Interviewer: The target is sporulation protein YqfC from Laceyella, or possibly one domain of it: MRKWASDFFDLPADVTQELPRVEMLGSSQCLVENIRDVERFEPQQLTLKLTQGRLSIRGQSLNIKTITPGMILIEGQIHSLSYEE

The starting design is a 94-residue minibinder: DLELEYRIIFASELDDELGIGGILVKYKKELNKLTVFINNESIDLDNKKDLKKVKKIIKKIIKKVKKEFGIKEKLNVVVELNGESYESDVLKIQ

Backbone model:
Amino acid sequence: MRKWASDFFDLPADVTQELPRVEMLGSSQCLVENIRDVERFEPQQLTLKLTQGRLSIRGQSLNIKTITPGMILIEGQIHSLSYEE
Amino acid sequence: DLELEYRIIFASELDDELGIGGILVKYKKELNKLTVFINNESIDLDNKKDLKKVKKIIKKIIKKVKKEFGIKEKLNVVVELNGESYESDVLKIQ
Repeated sequence: MRKWASDFFDLPADVTQELPRVEMLGSSQCLVENIRDVERFEPQQLTLKLTQGRLSIRGQSLNIKTITPGMILIEGQIHSLSYEE
Repeated sequence: DLELEYRIIFASELDDELGIGGILVKYKKELNKLTVFINNESIDLDNKKDLKKVKKIIKKIIKKVKKEFGIKEKLNVVVELNGESYESDVLKIQ
């Protein structure tokens, strides 16, 4: 139960102007920094809200390995990344 | 008029208790809205055992969120299982 409290955190406020940073480790891991929200989370797609627009990550068996206020680490079979409105 | 704040919860201890992974919990204070994502392809809500497990998980999450944020009223709860949305009254959770 107390581990839940350590996992509570705010995503960055919308007043931040930091650009997203995307790092790939092959096609199996994707680290994204400076996201504002996780809007879609399913096995074939994650959609991350950015300061402007969205980042869609598509693939198979996608999951969140780590999420912190500053970053999200995604694992799976990553097929494509698309910047979207 | 202020930006919406999210609380994102990755409930790893809850995964251990109930044996399903891939849970992401979002709480949007301004809308009193709790969204629970379950990204787990082995779960079938037509299966009675799976449905009971999911209900148990959601009820525990609701209880924890209410305690953490001092919420006394009923939460607006949406469950998204592998991309499909279910409201709590459809699942008979609250």

Where do they meet?

Designer: Along target strands spanning Arg36 to Glu42 and Asn63 to Ile67, their neighbouring loops, and a helix carrying Trp4. The site mixes hydrophobic side chains, such as Val38, Phe41 and Ile64, with charged ones, such as Asp37. Every structure and outcome here is computed, and nothing has been measured.

Interviewer: Would Asn39Ala, in the binder's third strand, be a gain or a loss for binding?

Designer: A predicted gain, and it becomes the best design so far. Alanine gives up a hydrogen bond to the backbone of target Leu62 but still rests against target Phe41, Glu42 and Pro43. The pose shifts, bringing binder Phe37 against target Glu39. A small nonpolar side chain may let the surfaces settle together better.

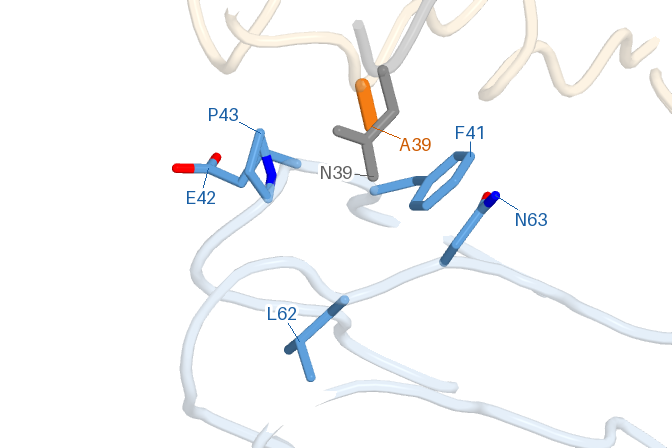
Asn39Ala near target Phe41, Glu42, Pro43 and Leu62, with the old side chain gray, the new one orange and target residues blue. Here and below, any dashes link polar atoms that lie close in one sampled model; some don't hold up in repeat predictions, and the text doesn't count them.

Interviewer: Is Phe37His, in the same strand, likely to be harmful?

Designer: Yes, likely very harmful. Phenylalanine lies across target Glu39, Arg40 and Phe41, whereas histidine, in a shifted pose, keeps only Phe41. The smaller, more polar ring probably covers this surface less well.

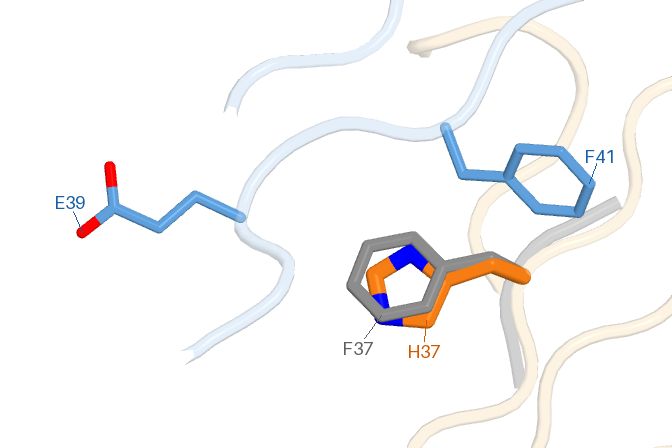
Phe37His near target Glu39 and Phe41, with the old binder laid onto the new pose.

Interviewer: Does Tyr6Asp + Ala39Asn compromise recognition of the target?

Designer: Yes, recognition is predicted to suffer. The binder's loop residue Tyr6 has no consistent contact at this stage, and aspartate only grazes target Asp10. Asn39 hydrogen-bonds to the backbone of target Glu42 and Leu62, but binder Phe37 loses target Glu39. That fits the earlier preference for alanine, although the aspartate may contribute too.

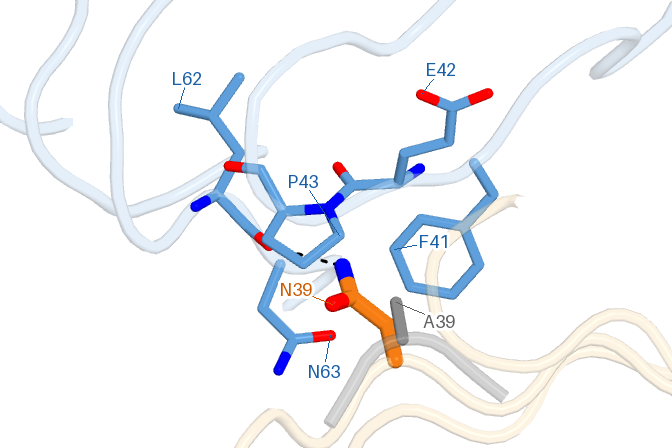
Ala39Asn near target Phe41, Glu42, Pro43 and Leu62, with the old binder laid onto the new pose.

Interviewer: Does the Phe10Trp + Ala39Leu variant hold onto the target as well as before?

Designer: No, its predicted hold is far weaker, and no reliable pose emerges. Binder Phe10, in a loop, has no stable contact beforehand, while Ala39 sits against target Phe41 to Pro43. Leucine may crowd that spot, but both replacements add bulk.

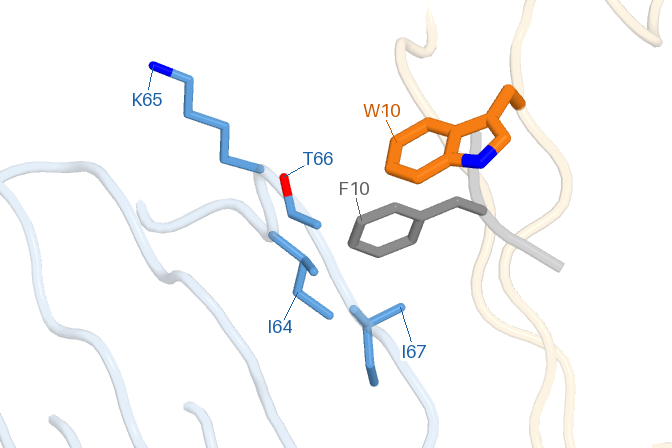
Phe10Trp near target Ile64 to Ile67, with the variant laid onto the earlier design's pose.

Interviewer: Does Arg7Gln + Ile8Tyr, in the first strand, make the binder stickier?

Designer: Yes, stickier in the prediction, so both are carried forward with Ala39. Neither old residue has a consistent contact in the preceding design. Gln7 now brushes target Phe9 and Asp10, and Tyr8 brushes Phe9. The pose shifts and binder Leu4 meets target Arg36. The benefit may be indirect, and neither replacement can be credited alone.

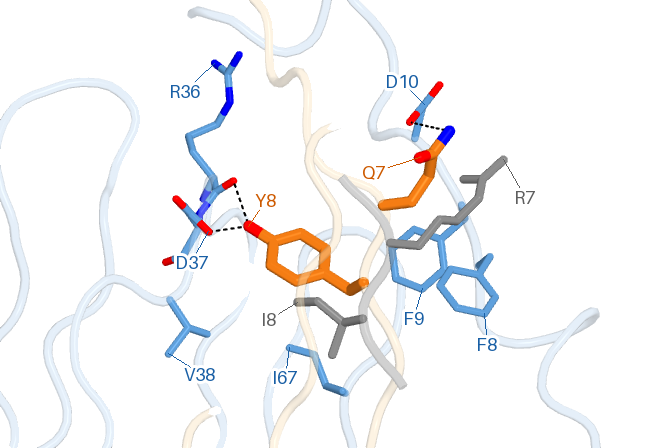
Arg7Gln + Ile8Tyr near target Phe9, Asp10 and Arg36, with the old binder laid onto the new pose.

Interviewer: Does Leu24Phe, in the second strand, bind more tightly than the best design so far?

Designer: No, it is predicted to bind far less tightly. Leucine nestles against target Val38, Phe41 and Ile64. Phenylalanine keeps these and reaches Ile67, but the pose moves and binder Leu4 loses target Arg36. The ring may be too bulky to fit without displacing the binder.

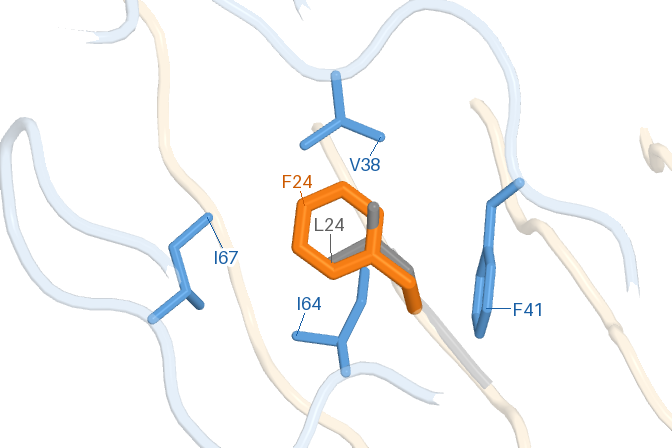
Leu24Phe among target Val38, Phe41, Ile64 and Ile67.

Interviewer: Would Ile23Leu + Lys64Glu be a gain or a loss?

Designer: Neither, by the prediction, so it isn't kept. In the binder's second strand, either residue at 23 only skims target Phe41. In its helix, glutamate at 64 leans on target Trp4 as lysine does, despite a shifted pose. That contact may depend more on the side chain's carbon stem than on its charge.

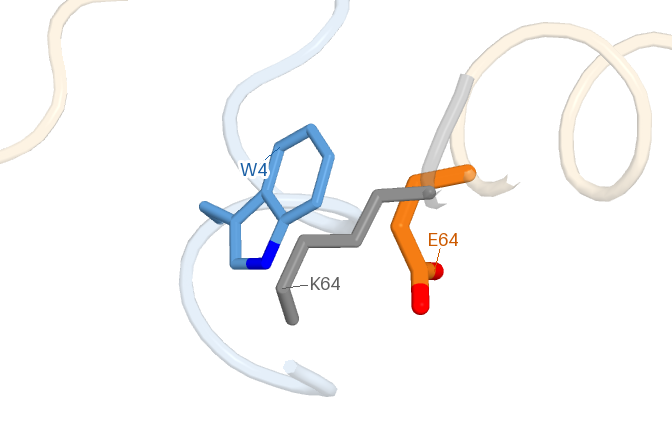
Lys64Glu beside target Trp4.

Interviewer: Is Tyr6Phe likely to be harmful to binding?

Designer: Yes, likely very harmful. Binder Tyr6 now lies against target Asp37, whereas phenylalanine finds no lasting contact and the binder adopts a different pose. Only a hydroxyl is removed. It plausibly suits the acidic neighbour, since Tyr6 hydrogen-bonds to Asp37 in the starting design.

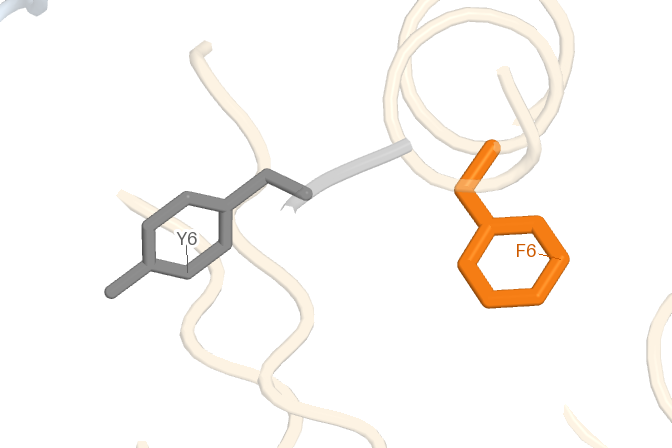
Tyr6Phe, with the old binder laid onto the new pose and no target residue close enough to be drawn.

Interviewer: Does Leu4His + Val65His compromise recognition?

Designer: Yes, severely, in a prediction that yields no dependable pose. The binder's loop residue Leu4 rests on target Arg36, while its Val65, in the helix, has no regular target contact. Histidine might spoil the first contact or disturb the binder's own packing at the second position.

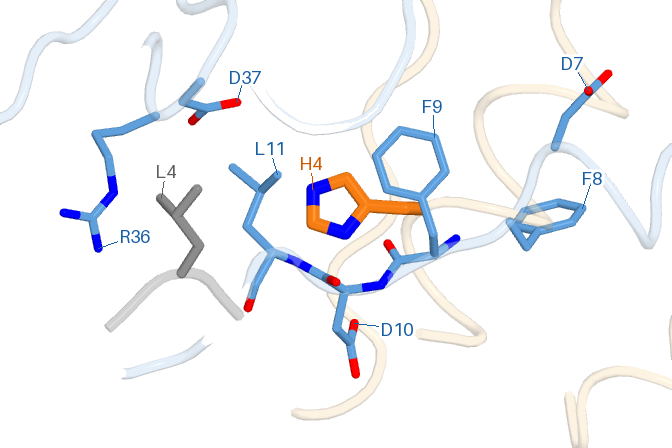
Leu4His near target Phe9, Arg36 and Asp37, with the variant laid onto the earlier design's pose.

Interviewer: Does Ile9Pro + Ala39Gly still hold onto the target as well?

Designer: No, it is expected to hold far less well, and its placement is uncertain. Binder Ile9 has no steady contact, but proline removes a backbone hydrogen-bond donor from the first strand. Glycine removes the methyl facing target Phe41 to Pro43 and loosens the third strand. Either could be responsible.

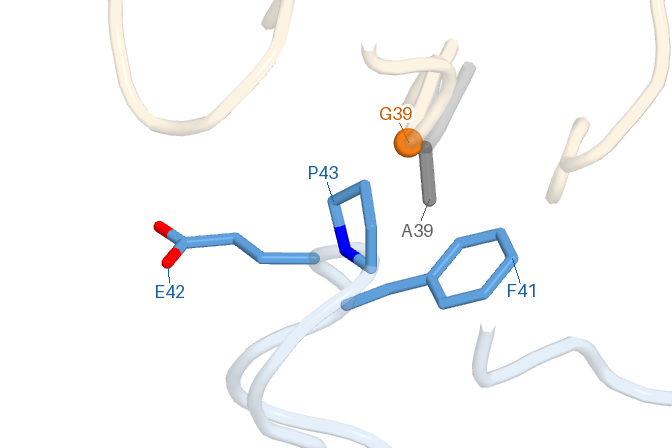
Ala39Gly beside target Phe41, Glu42 and Pro43.

Interviewer: Does Gly22Tyr + Glu68Phe make the binder stickier?

Designer: No, much less sticky, as modelled. In a binder loop, Tyr22 presses on target Phe41 and Asn63, which glycine only grazes. In the helix, position 68 trades a faint touch on target Ala5 for packing on target Phe8. The pose shifts, and binder Tyr8 and Phe10 gain contacts too. These additions don't explain the loss, though replacing a loop glycine may strain the backbone.

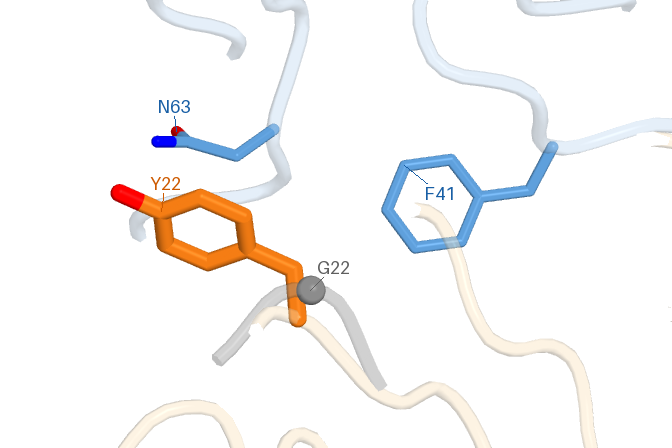
Gly22Tyr beside target Phe41 and Asn63.

Interviewer: Does Gly83Tyr bind more tightly than the best design so far?

Designer: No, far less tightly in the prediction, with no trustworthy pose. This binder loop glycine just reaches target Glu42. There may be no room for a ring, or the loop may need glycine's backbone freedom.

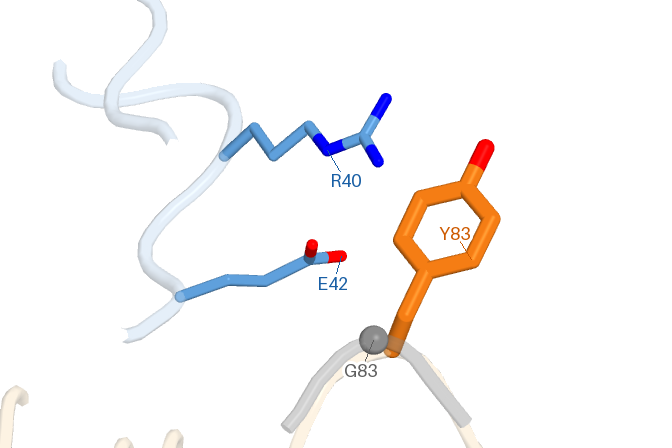
Gly83Tyr near target Arg40 and Glu42.

Interviewer: Would Leu2Asn + Tyr8Phe be a gain or a loss?

Designer: A predicted loss. The binder's loop residue Leu2 lightly touches target Ala13, Val15 and Arg36, and asparagine lets these go. Binder Phe8 packs more fully on target Phe9 than tyrosine does, yet binder Leu4 loses target Arg36. The binder's N-terminal end may be less well anchored, though the two effects can't be separated.

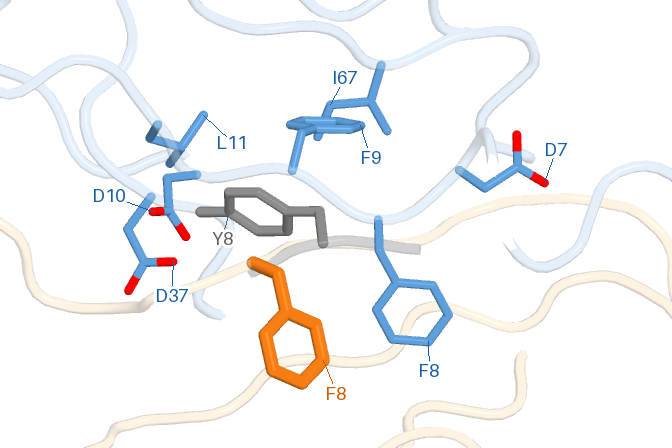
Tyr8Phe near target Phe9, Leu11 and Asp37.

Interviewer: Is Phe10Lys likely to be harmful?

Designer: No, likely neutral, and it isn't carried forward. Binder Phe10 only brushes target Ile67, and lysine lies against target Phe8 instead as the pose shifts. This loop position doesn't appear to need an aromatic ring.

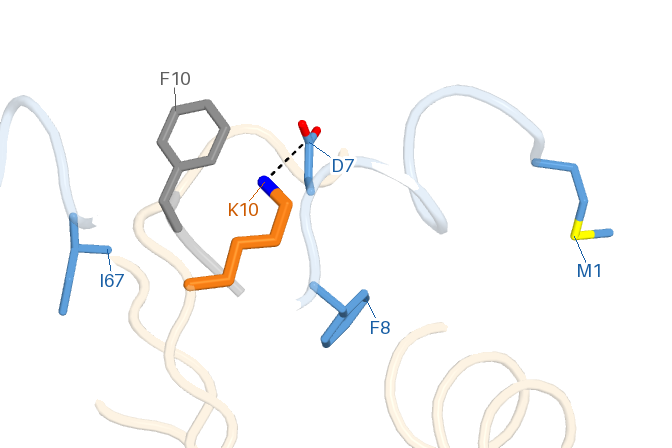
Phe10Lys near target Phe8 and Ile67.

Interviewer: Does Phe10Leu + Lys26Ile compromise recognition?

Designer: Yes, predicted recognition declines. Binder Leu10 packs on target Thr66 and Ile67, but the second strand loses Lys26's salt bridge to target Asp37 and its hydrogen bond to the backbone of target Val38. Isoleucine can make neither. In the shifted pose, binder Lys28 pairs with Asp37 while binder Tyr6 leaves it. Losing Lys26 is the likelier cause, though it isn't isolated.

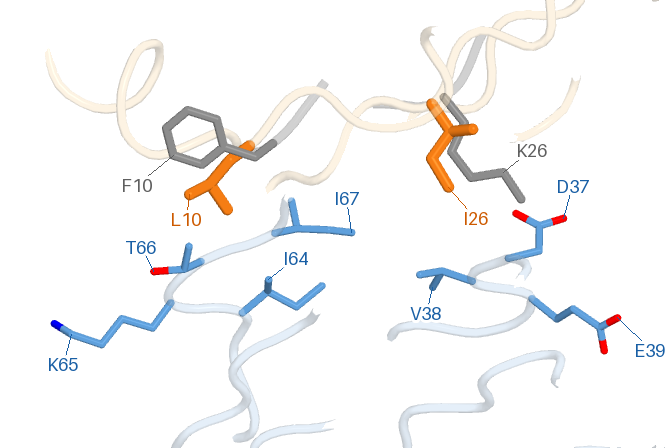
Phe10Leu + Lys26Ile near target Asp37, Val38, Thr66 and Ile67.

Interviewer: Does Tyr8Arg hold onto the target as well as before?

Designer: No, it is predicted to hold less well. Tyrosine's light touch on target Phe9 disappears, the pose shifts, and binder Phe37 loses target Arg40. A flexible, charged side chain probably suits this spot less well than tyrosine's ring.

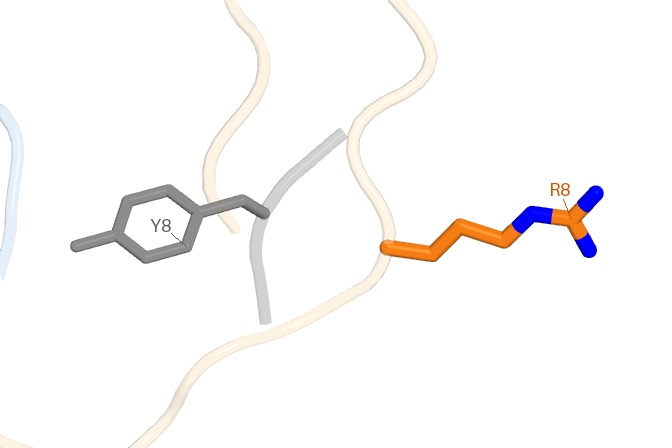
Tyr8Arg, with the old binder laid onto the new pose and no target residue close enough to be drawn.

Interviewer: Does Glu3Tyr + Phe37Tyr make the binder stickier?

Designer: No, less sticky in the model. At the binder's loop position 3, packing on target Ala13 dwindles to a light touch. Binder Tyr37 keeps target Glu39 and Phe41 and hydrogen-bonds to the Glu39 backbone, but loses Arg40. The pose shifts, and binder Leu4 leaves target Arg36. The new bond apparently can't offset the packing this pair loses.

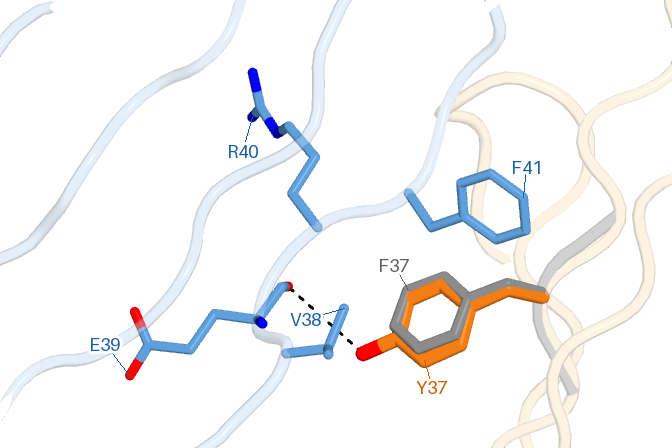
Phe37Tyr beside target Glu39, Arg40 and Phe41.

Interviewer: Does Asn82Ile bind more tightly than the best design so far?

Designer: No, its computed binding is far weaker, with no convincing pose. Asn82, in a binder loop, rests on target Pro43. That contact alone doesn't explain the result, but branched isoleucine may not tolerate a loop shape that asparagine allows.

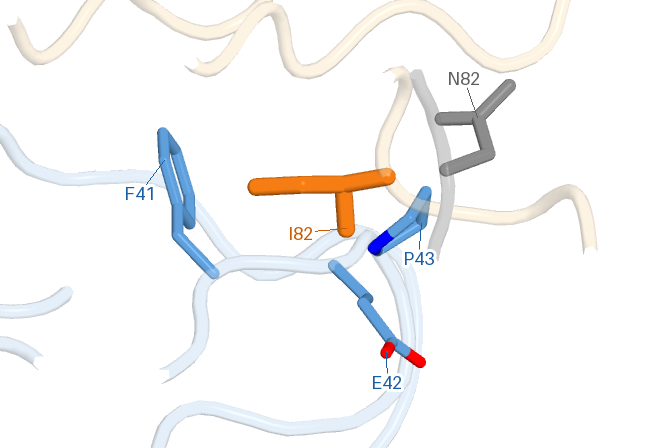
Asn82Ile near target Phe41, Glu42 and Pro43, with the variant laid onto the earlier design's pose.

Interviewer: Would Phe37Leu + Ala39Leu be a gain or a loss?

Designer: A large predicted loss, and the pose can't be established. The original binder residues together cover target Glu39 to Pro43. Leucine removes a flat ring at one position and adds bulk at the other, so preserving hydrophobicity without shape seems insufficient.

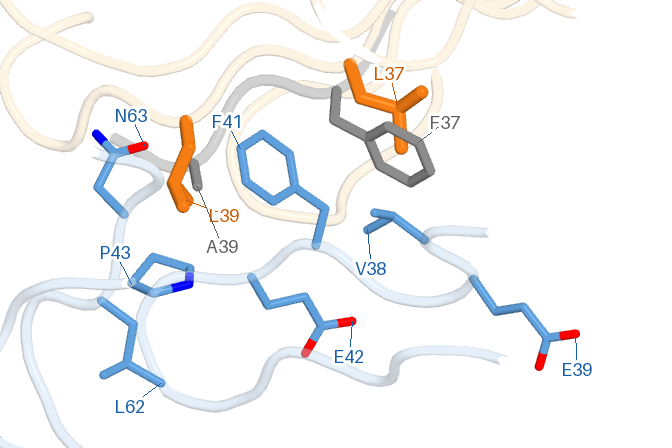
Phe37Leu + Ala39Leu near target Glu39, Phe41, Glu42 and Pro43.

Interviewer: Which design comes out best overall?

Designer: The one carrying Arg7Gln + Ile8Tyr + Asn39Ala, which has a confidently modelled interface and is predicted to bind far better than the start: DLELEYQYIFASELDDELGIGGILVKYKKELNKLTVFIANESIDLDNKKDLKKVKKIIKKIIKKVKKEFGIKEKLNVVVELNGESYESDVLKIQ

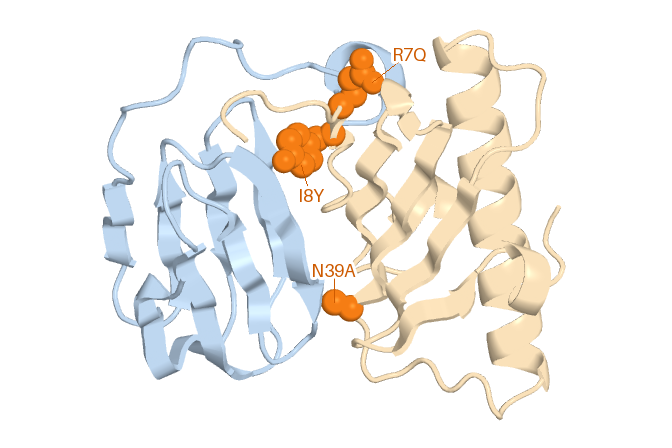
The whole final complex, with the target pale blue, the binder pale orange and side chains that differ from the start as orange spheres.

Interviewer: What does this target want from a binder?

Designer: The predictions favor a closely fitted patch around target Phe41: a medium aliphatic side chain at binder Leu24, a nonpolar ring at Phe37 and a small methyl at Ala39. Beside target Asp37, they favor the binder's hydroxyl-bearing Tyr6 and, less certainly, its positively charged Lys26. At the edges, binder Leu4 rests on target Arg36, binder Asn82 on target Pro43, and binder Glu41 hydrogen-bonds to target Gln44. The binder's Gln7 and Tyr8 are favored as a pair, while its positions 10, 23 and 64 appear more tolerant.

The predictions argue against more bulk at binder positions 24 and 39, histidine at 37, arginine at 8, and large hydrophobic replacements for loop residues Asn82 and Gly83. Extra contacts or hydrogen bonds repeatedly accompany weaker predicted binding, so preserving the overall fit seems to matter more than adding them.